The target is a tail assembly chaperone from an unclassified Queuovirinae phage, possibly a single domain of that protein. Its site is a largely hydrophobic patch formed by two helical stretches and the loop between them, with several charged residues alongside.

Target sequence: MTSKISFKQFKTRDLVASRPTVKIPIYILGVGALENQYLEIVSQYDDKYRQAQAQFWVDCAEMSFGDLKDKEKDELQLRLRAKQMASLVVGWTFEEECNLENATEFLYQNPNMFDAVNVSAAKDEDFFGLRLEGSQKESDS

Starting minibinder, 73 residues: QSAPELAPALARAMIPYLDSGGEFSEEFLAVAREALRSDDPELREFARWMLELFIQDYPDSEVADELRELLRQ

Predicted starting complex, target first:
């Protein structure tokens, strides 16, 4: 007989609500990795990030689209995407205050870091996988 | 709907799609079609611009395939 497990023991919404963070290294195109510099980010499941995803579309609908040239439309969408991604950034080692405006500008200007935040926020094990450490310390190791 | 109301309607229709994890929504496609067929050329251009951005977010989804077909019209 094969025992089944109950789904009711799995309540990961509380884990997401605790807003665990990871530190990701800063790499600047043309410069390289910055020693001892990092961004601190939350996971892709973070409620503020989900709100920022919805807000992107509202921001698009509220702009004066007809007044923009094609290049300005491209720049605007990139800045609005950077604003959305910046909602994941909750800390950093730069001297400037870590806030939405500053993080938006940093991610807009540094597309590889935009991509790094995006990829890293999706790595569930980096935020939620620490539960397995206790099992590896069992006595019969 | 009038042209000034269709842009917010399109944005509002995208929010439930995000909440559903990108699952197909007939309401979303209906609003997209209405905006793309609007008599207002600015609304048509705006709708194309927004829907192309949506496809960037969900490029492999069934909805993206439907949207690509609509944009070819």
């Amino acid at each position: 007989m094969t025992s089944k497990i109950s789904f009711k023991q799995f309540k990961t919404r509380d884990l997401v609500a605790s807003r665990p963070t990871v530190k990701i290294p800063i790499y600047i195109l043309g410069v390289g990795a910055l020693e001892n510099q990092y961004l601190e980010i939350v996971s892709q499941y973070d409620d503020k990030y989900r709100q920022a995803q919805a807000q992107f579309w509202v921001d698009c609908a509220e702009m004066s689209f007809g007044d923009l040239k094609d290049k300005e439309k491209d720049e605007l969408q990139l800045r609005l995407r950077a604003k959305q991604m910046a909602s994941l950034v909750v800390g950093w080692t730069f001297e400037e205050e870590c806030n939405l405006e500053n993080a938006t500008e940093f991610l807009y200007q540094n597309p590889n870091m935009f991509d790094a935040v995006n990829v890293s926020a999706a790595k569930d094990e980096d935020f939620f996988g620490l539960r397995l450490e206790g099992s590896q310390k069992e006595s019969d190791s | 709907q009038s042209a000034p109301e269709l842009a917010p309607a399109l944005a509002r229709a995208m929010i439930p799609y995000l909440d559903s994890g990108g699952e197909f929504s007939e309401e979303f496609l209906a609003v997209a079609r209405e905006a793309l067929r609007s008599d207002d050329p600015e609304l048509r251009e705006f709708a194309r611009w927004m829907l192309e951005l949506f496809i960037q977010d969900y490029p492999d989804s069934e909805v993206a395939d439907e949207l690509r077909e609509l944009l070819r019209q």

All structures and outcomes here are computed predictions, not experimental measurements.

The starting binder uses two helices. From helix 1, A11 and M14 rest on target W57, and I15 and L18 on target A54. From helix 3, M50, L53 and F54 also surround target W57, while F46 and W49 cover target C60, M63 and F65. Binder E42 hydrogen-bonds to the backbone of target G66, and binder E45 and D57 form salt bridges with target K73 and R81, respectively.

Each mutant is built on and compared with the reference, the best design so far. Residues belong to the binder unless marked as the target's.

## Mutant 1: E42→Y

The E42→Y mutant is predicted to bind less tightly than the reference and is dropped. Glutamate lies against target G66 and bonds to its backbone. Tyrosine may be too bulky for that spot, but it cannot be placed reliably.

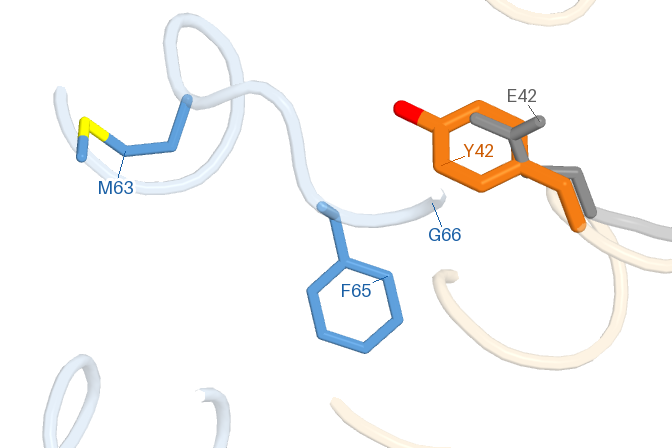
E42→Y near target M63, F65 and G66, with the old side chain gray, the new one orange and target residues blue. The close-ups each come from a single predicted structure, whose polar contacts are dashed; a bond that most other predictions lack is treated as absent in the text.

## Mutant 2: W49→L

Modelling W49→L suggests far poorer binding, so tryptophan stays. Its rings span target C60, M63, F65 and Q77. Leucine has no dependable pose and probably cannot cover so broad a surface.

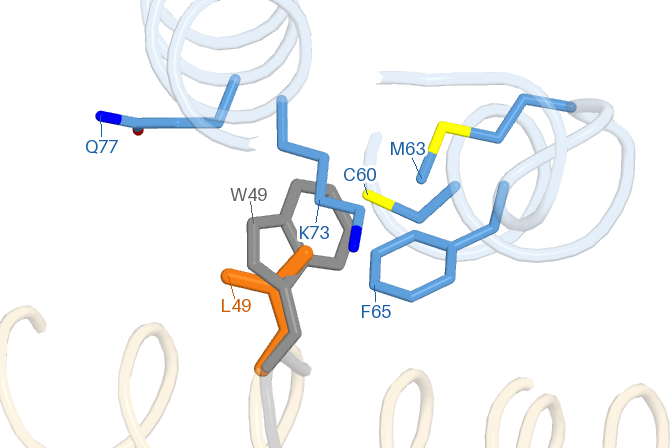
W49→L laid onto the reference pose, with target C60, M63, F65, K73 and Q77.

## Mutant 3: A11→V + D57→E

This pair appears to leave predicted binding about the same and is not kept. Valine adds target V58 and A61 to alanine's contact with target W57, and glutamate preserves the salt bridge to target R81. Meanwhile M50 loses target C60, and L53 loses target F56 and a backbone hydrogen bond with target R81. Gains and losses may cancel.

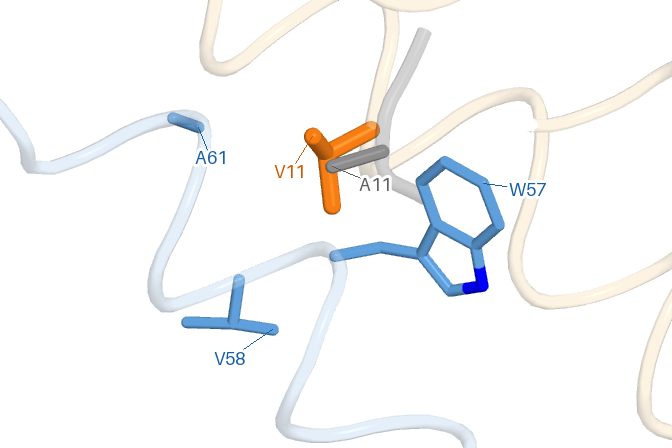
A11→V beside target W57, V58 and A61.

## Mutant 4: L53→I + F54→L

Against the reference, L53→I + F54→L is predicted to make a poorer binder and is set aside. Both original residues touch target W57, and L53 also reaches target F56, Q77 and R81. The new arrangement is uncertain. Hydrophobicity alone seems insufficient, though neither substitution can be singled out.

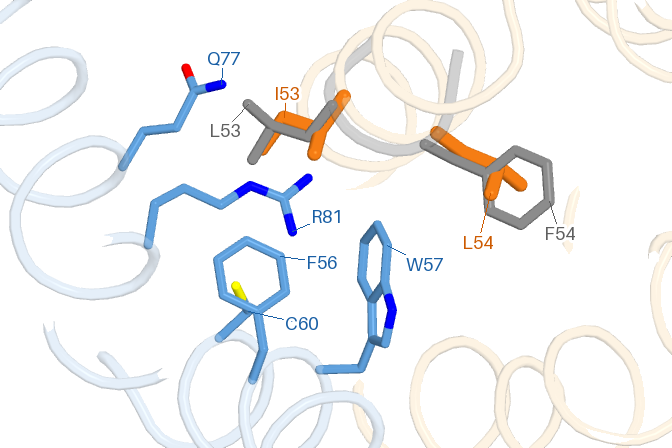
L53→I + F54→L with target F56, W57, C60, Q77 and R81.

## Mutant 5: W49→I

The W49→I mutant is expected to bind far less tightly, and the reference stands. No trustworthy pose replaces tryptophan's packing between target F65 and Q77. As with leucine, a small aliphatic group seems a poor stand-in for a wide, flat ring system.

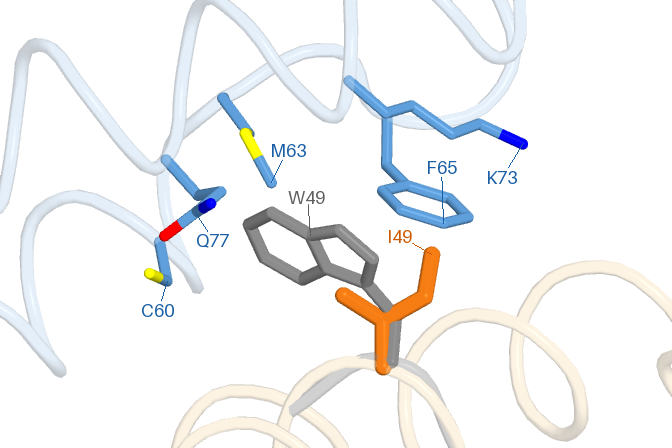
W49→I laid onto the reference pose, with target C60, M63, F65, K73 and Q77.

## Mutant 6: F46→H

Modelling F46→H suggests better binding, and this mutant becomes the reference. Phenylalanine lies against target C60, M63 and F65. Histidine touches target A61 and F65 and hydrogen-bonds to the backbone of target C60, while M50 shifts from target W57 to target A61. The likely advantage is a ring that still packs but also satisfies a polar backbone group.

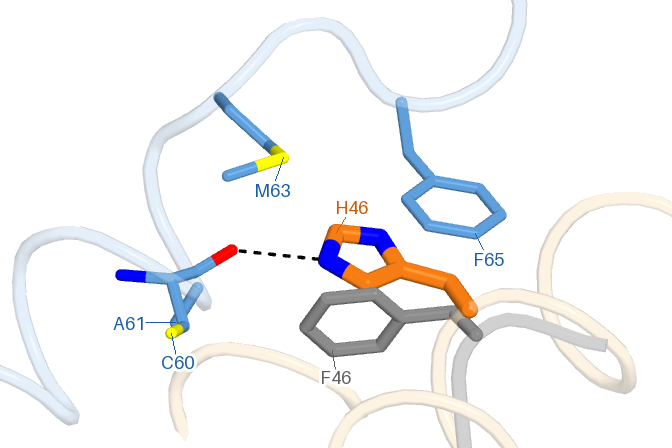
F46→H among target C60, A61, M63 and F65.

## Mutant 7: E42→Y + L53→Q

This pair appears to impair predicted binding severely and is discarded. In the reference, E42 holds target G66 and L53 meets target W57 and Q77; neither replacement can be positioned with confidence. E42→Y is unfavorable alone in mutant 1, so glutamine's share is unclear.

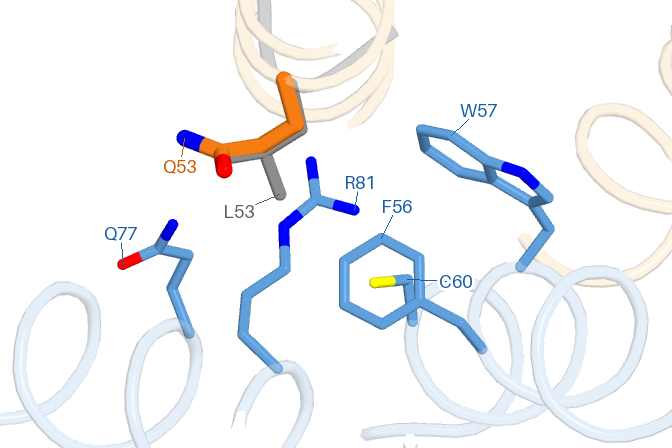
L53→Q laid onto the reference pose, with target F56, W57, C60, Q77 and R81.

## Mutant 8: E45→D + F54→Y

Against the reference, E45→D + F54→Y is predicted to leave binding about unchanged and is not adopted. Position 45 trades packing on target F65 for a salt bridge with target K73. Tyrosine keeps phenylalanine's contact with target W57, suggesting that either ring can serve.

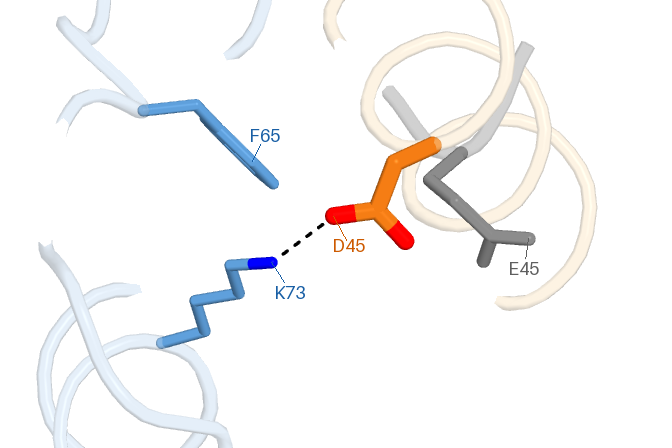
E45→D beside target F65 and K73.

## Mutant 9: D57→F

The D57→F mutant is computed to bind about as tightly as the reference, so aspartate stays. The salt bridge with target R81 gives way to packing against target F56, W57 and R81, and L18 loses target A54. The new hydrophobic contact may roughly repay the lost charge pair.

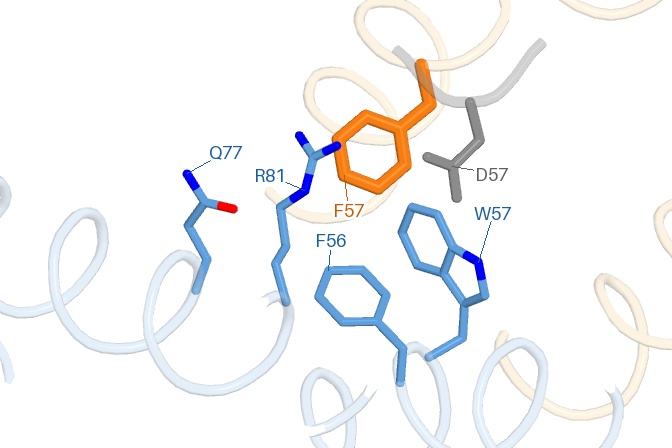
D57→F with target F56, W57, Q77 and R81.

## Mutant 10: E42→D

Modelling E42→D suggests essentially unchanged binding, and glutamate remains. The shorter aspartate loses the hydrogen bond to target G66 and only grazes the loop, while L18 again leaves target A54. That hydrogen bond therefore seems dispensable.

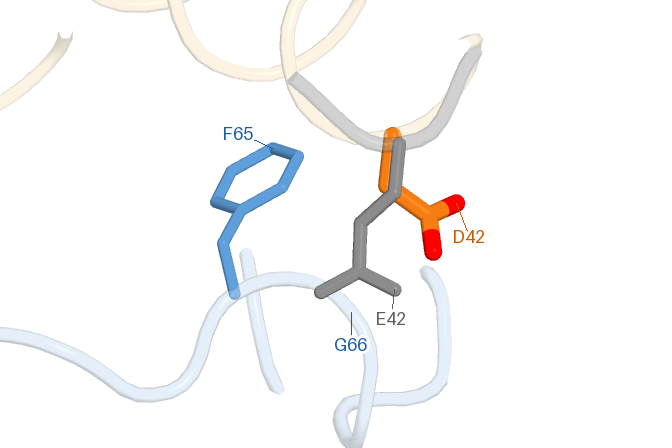
E42→D near target F65 and G66.

## Mutant 11: F54→D + D57→N

These substitutions appear to weaken predicted binding greatly and are dropped. They remove the ring against target W57 and the charge paired with target R81, leaving no reliable pose. Since mutant 9 tolerates losing that charge, a carboxylate at hydrophobic position 54 is the likelier problem, although it is not tested alone.

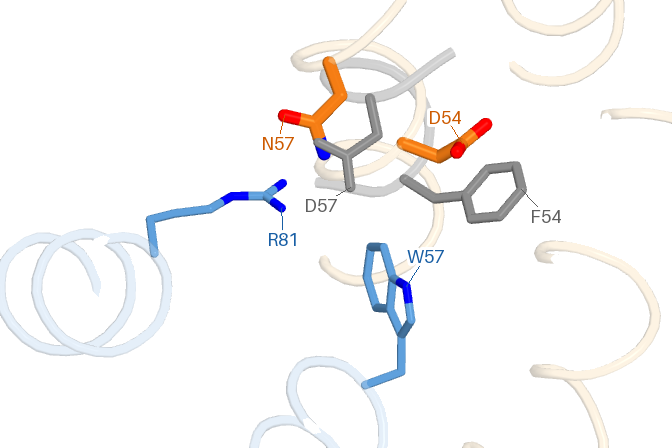
F54→D + D57→N laid onto the reference pose, with target W57 and R81.

## Mutant 12: W49→F + F54→M

Against the reference, W49→F + F54→M is predicted to make a far poorer binder and is rejected. Position 49 keeps target M63, F65 and Q77 but exchanges target C60 for target K73. Methionine still touches target W57, and L18 loses target A54. The result fits a need for tryptophan at 49, but losing the ring at 54 may also matter.

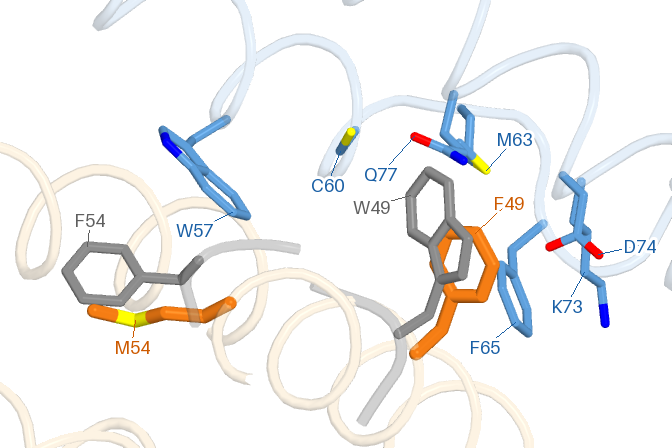
W49→F + F54→M with target W57, C60, M63, F65, K73, D74 and Q77.

## Mutant 13: S25→A

The S25→A mutant is predicted to bind more tightly and becomes the reference. Position 25 lies in helix 2, where neither residue makes lasting contact with the target, and the only interface change is that L18 loses target A54. The contacts do not explain the gain; alanine may stabilize the binder's helix.

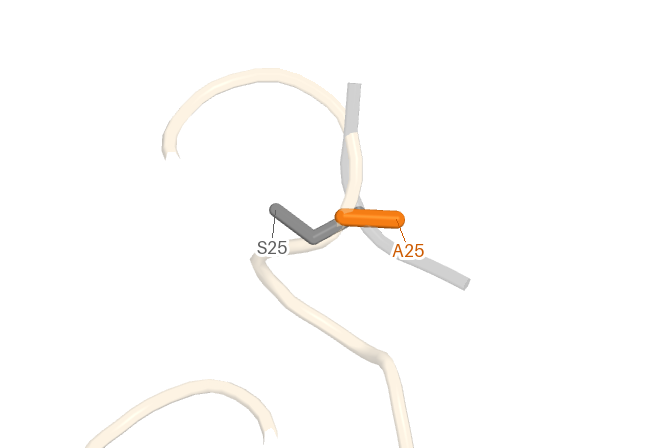
S25→A, with no target residue close enough to draw.

## Mutant 14: E45→D

Modelling E45→D suggests about the same binding, so it is not kept. In this reference, glutamate touches target F65 and pairs with target K73, whereas aspartate merely brushes target F65. The salt bridge comes and goes between models, as comparison with mutant 8 shows, and probably contributes little.

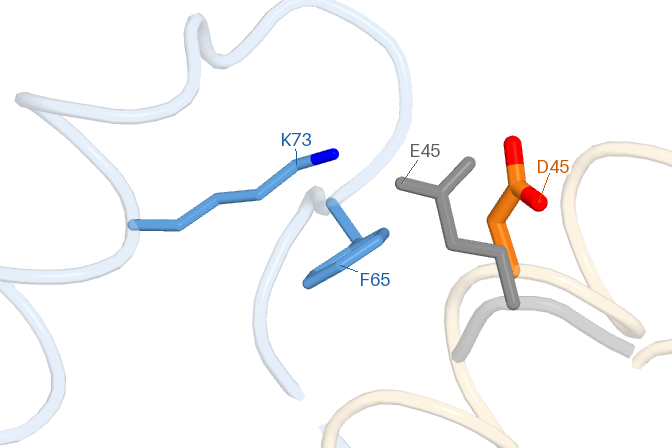
E45→D near target F65 and K73.

## Mutant 15: E42→Q + H46→F

This pair appears to impair predicted binding sharply and is discarded. Both hydrogen bonds to the target backbone vanish: glutamine hardly reaches target F65 and G66, and phenylalanine simply packs against target C60, A61 and F65. M50 moves from target A61 back to target W57, and L53 regains target F56. This supports the value of histidine seen in mutant 6, though glutamine may add to the loss.

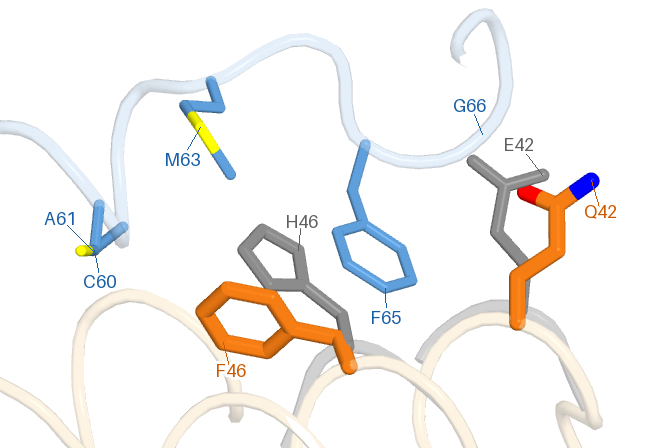
E42→Q + H46→F with target C60, A61, M63, F65 and G66.

## Mutant 16: A11→E

Against the reference, A11→E is predicted to give a poorer binder, so alanine stays. Glutamate extends the contact from target W57 to target V58 and A61, just as valine does in mutant 3. Holding a charge against this nonpolar surface probably costs more than the extra packing returns.

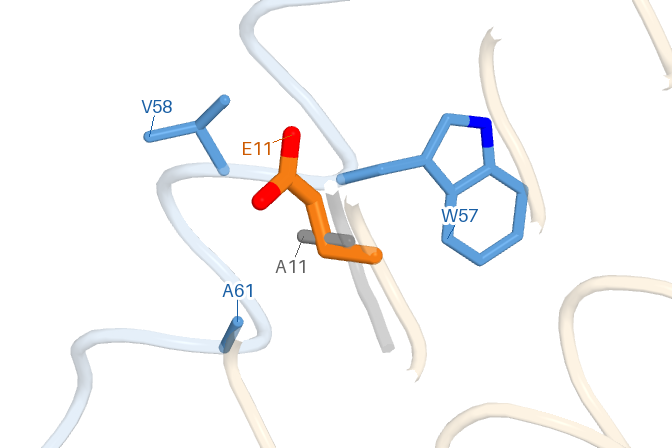
A11→E beside target W57, V58 and A61.

## Mutant 17: P16→V + L53→Q

The P16→V + L53→Q mutant is expected to bind more tightly, and both substitutions are carried forward. Glutamine keeps leucine's contact with target W57, gives up target Q77 and hydrogen-bonds to target R81. Position 16 has no persistent target contact before or after, but neighboring I15 now reaches target W57, perhaps because removing proline relaxes helix 1. Neither substitution can take sole credit, but the contrast with mutant 7 suggests that the company a substitution keeps matters.

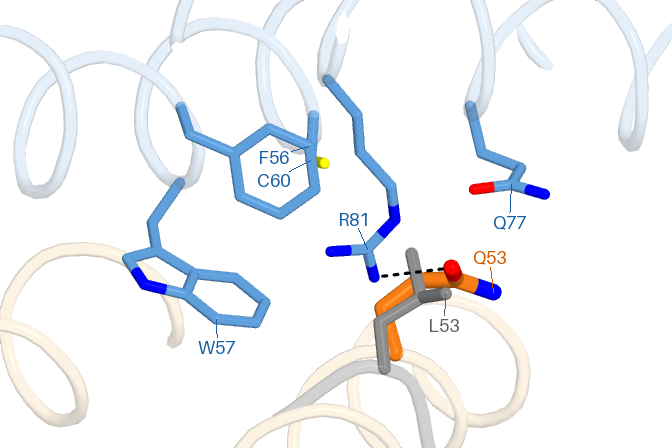
L53→Q with target F56, W57, C60, Q77 and R81.

## The final design and what the target wants

The best design is mutant 17, which carries P16→V + S25→A + F46→H + L53→Q. It is predicted to bind far better than the start, and its interface is modelled with confidence.

Final sequence: QSAPELAPALARAMIVYLDSGGEFAEEFLAVAREALRSDDPELREHARWMLEQFIQDYPDSEVADELRELLRQ

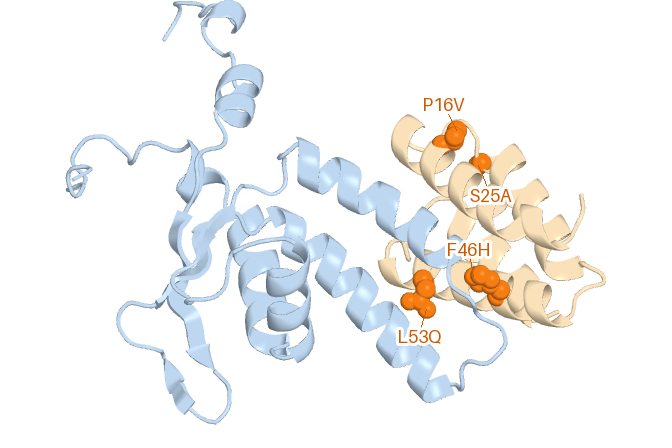
The final complex, with the target pale blue, the binder pale orange and side chains that differ from the start as orange spheres.

The predictions favor an interface centered on helix 3. They prefer tryptophan at 49, spread over target C60, F65 and Q77, and histidine at 46, bonded to the backbone of target C60. Around target W57 they favor phenylalanine or tyrosine at 54 and a small nonpolar residue at 11, with M14 and I15 alongside. Glutamine at 53, reaching target R81, is favored together with valine at 16, and alanine at 25 helps from outside the interface.

The edges are more forgiving: either acidic residue serves at 42 and 45, and position 57 accepts an acid or phenylalanine. The predictions argue against smaller side chains at 49, tyrosine at 42, a return to phenylalanine at 46, and negative charge beside target W57, at position 11 and probably at 54.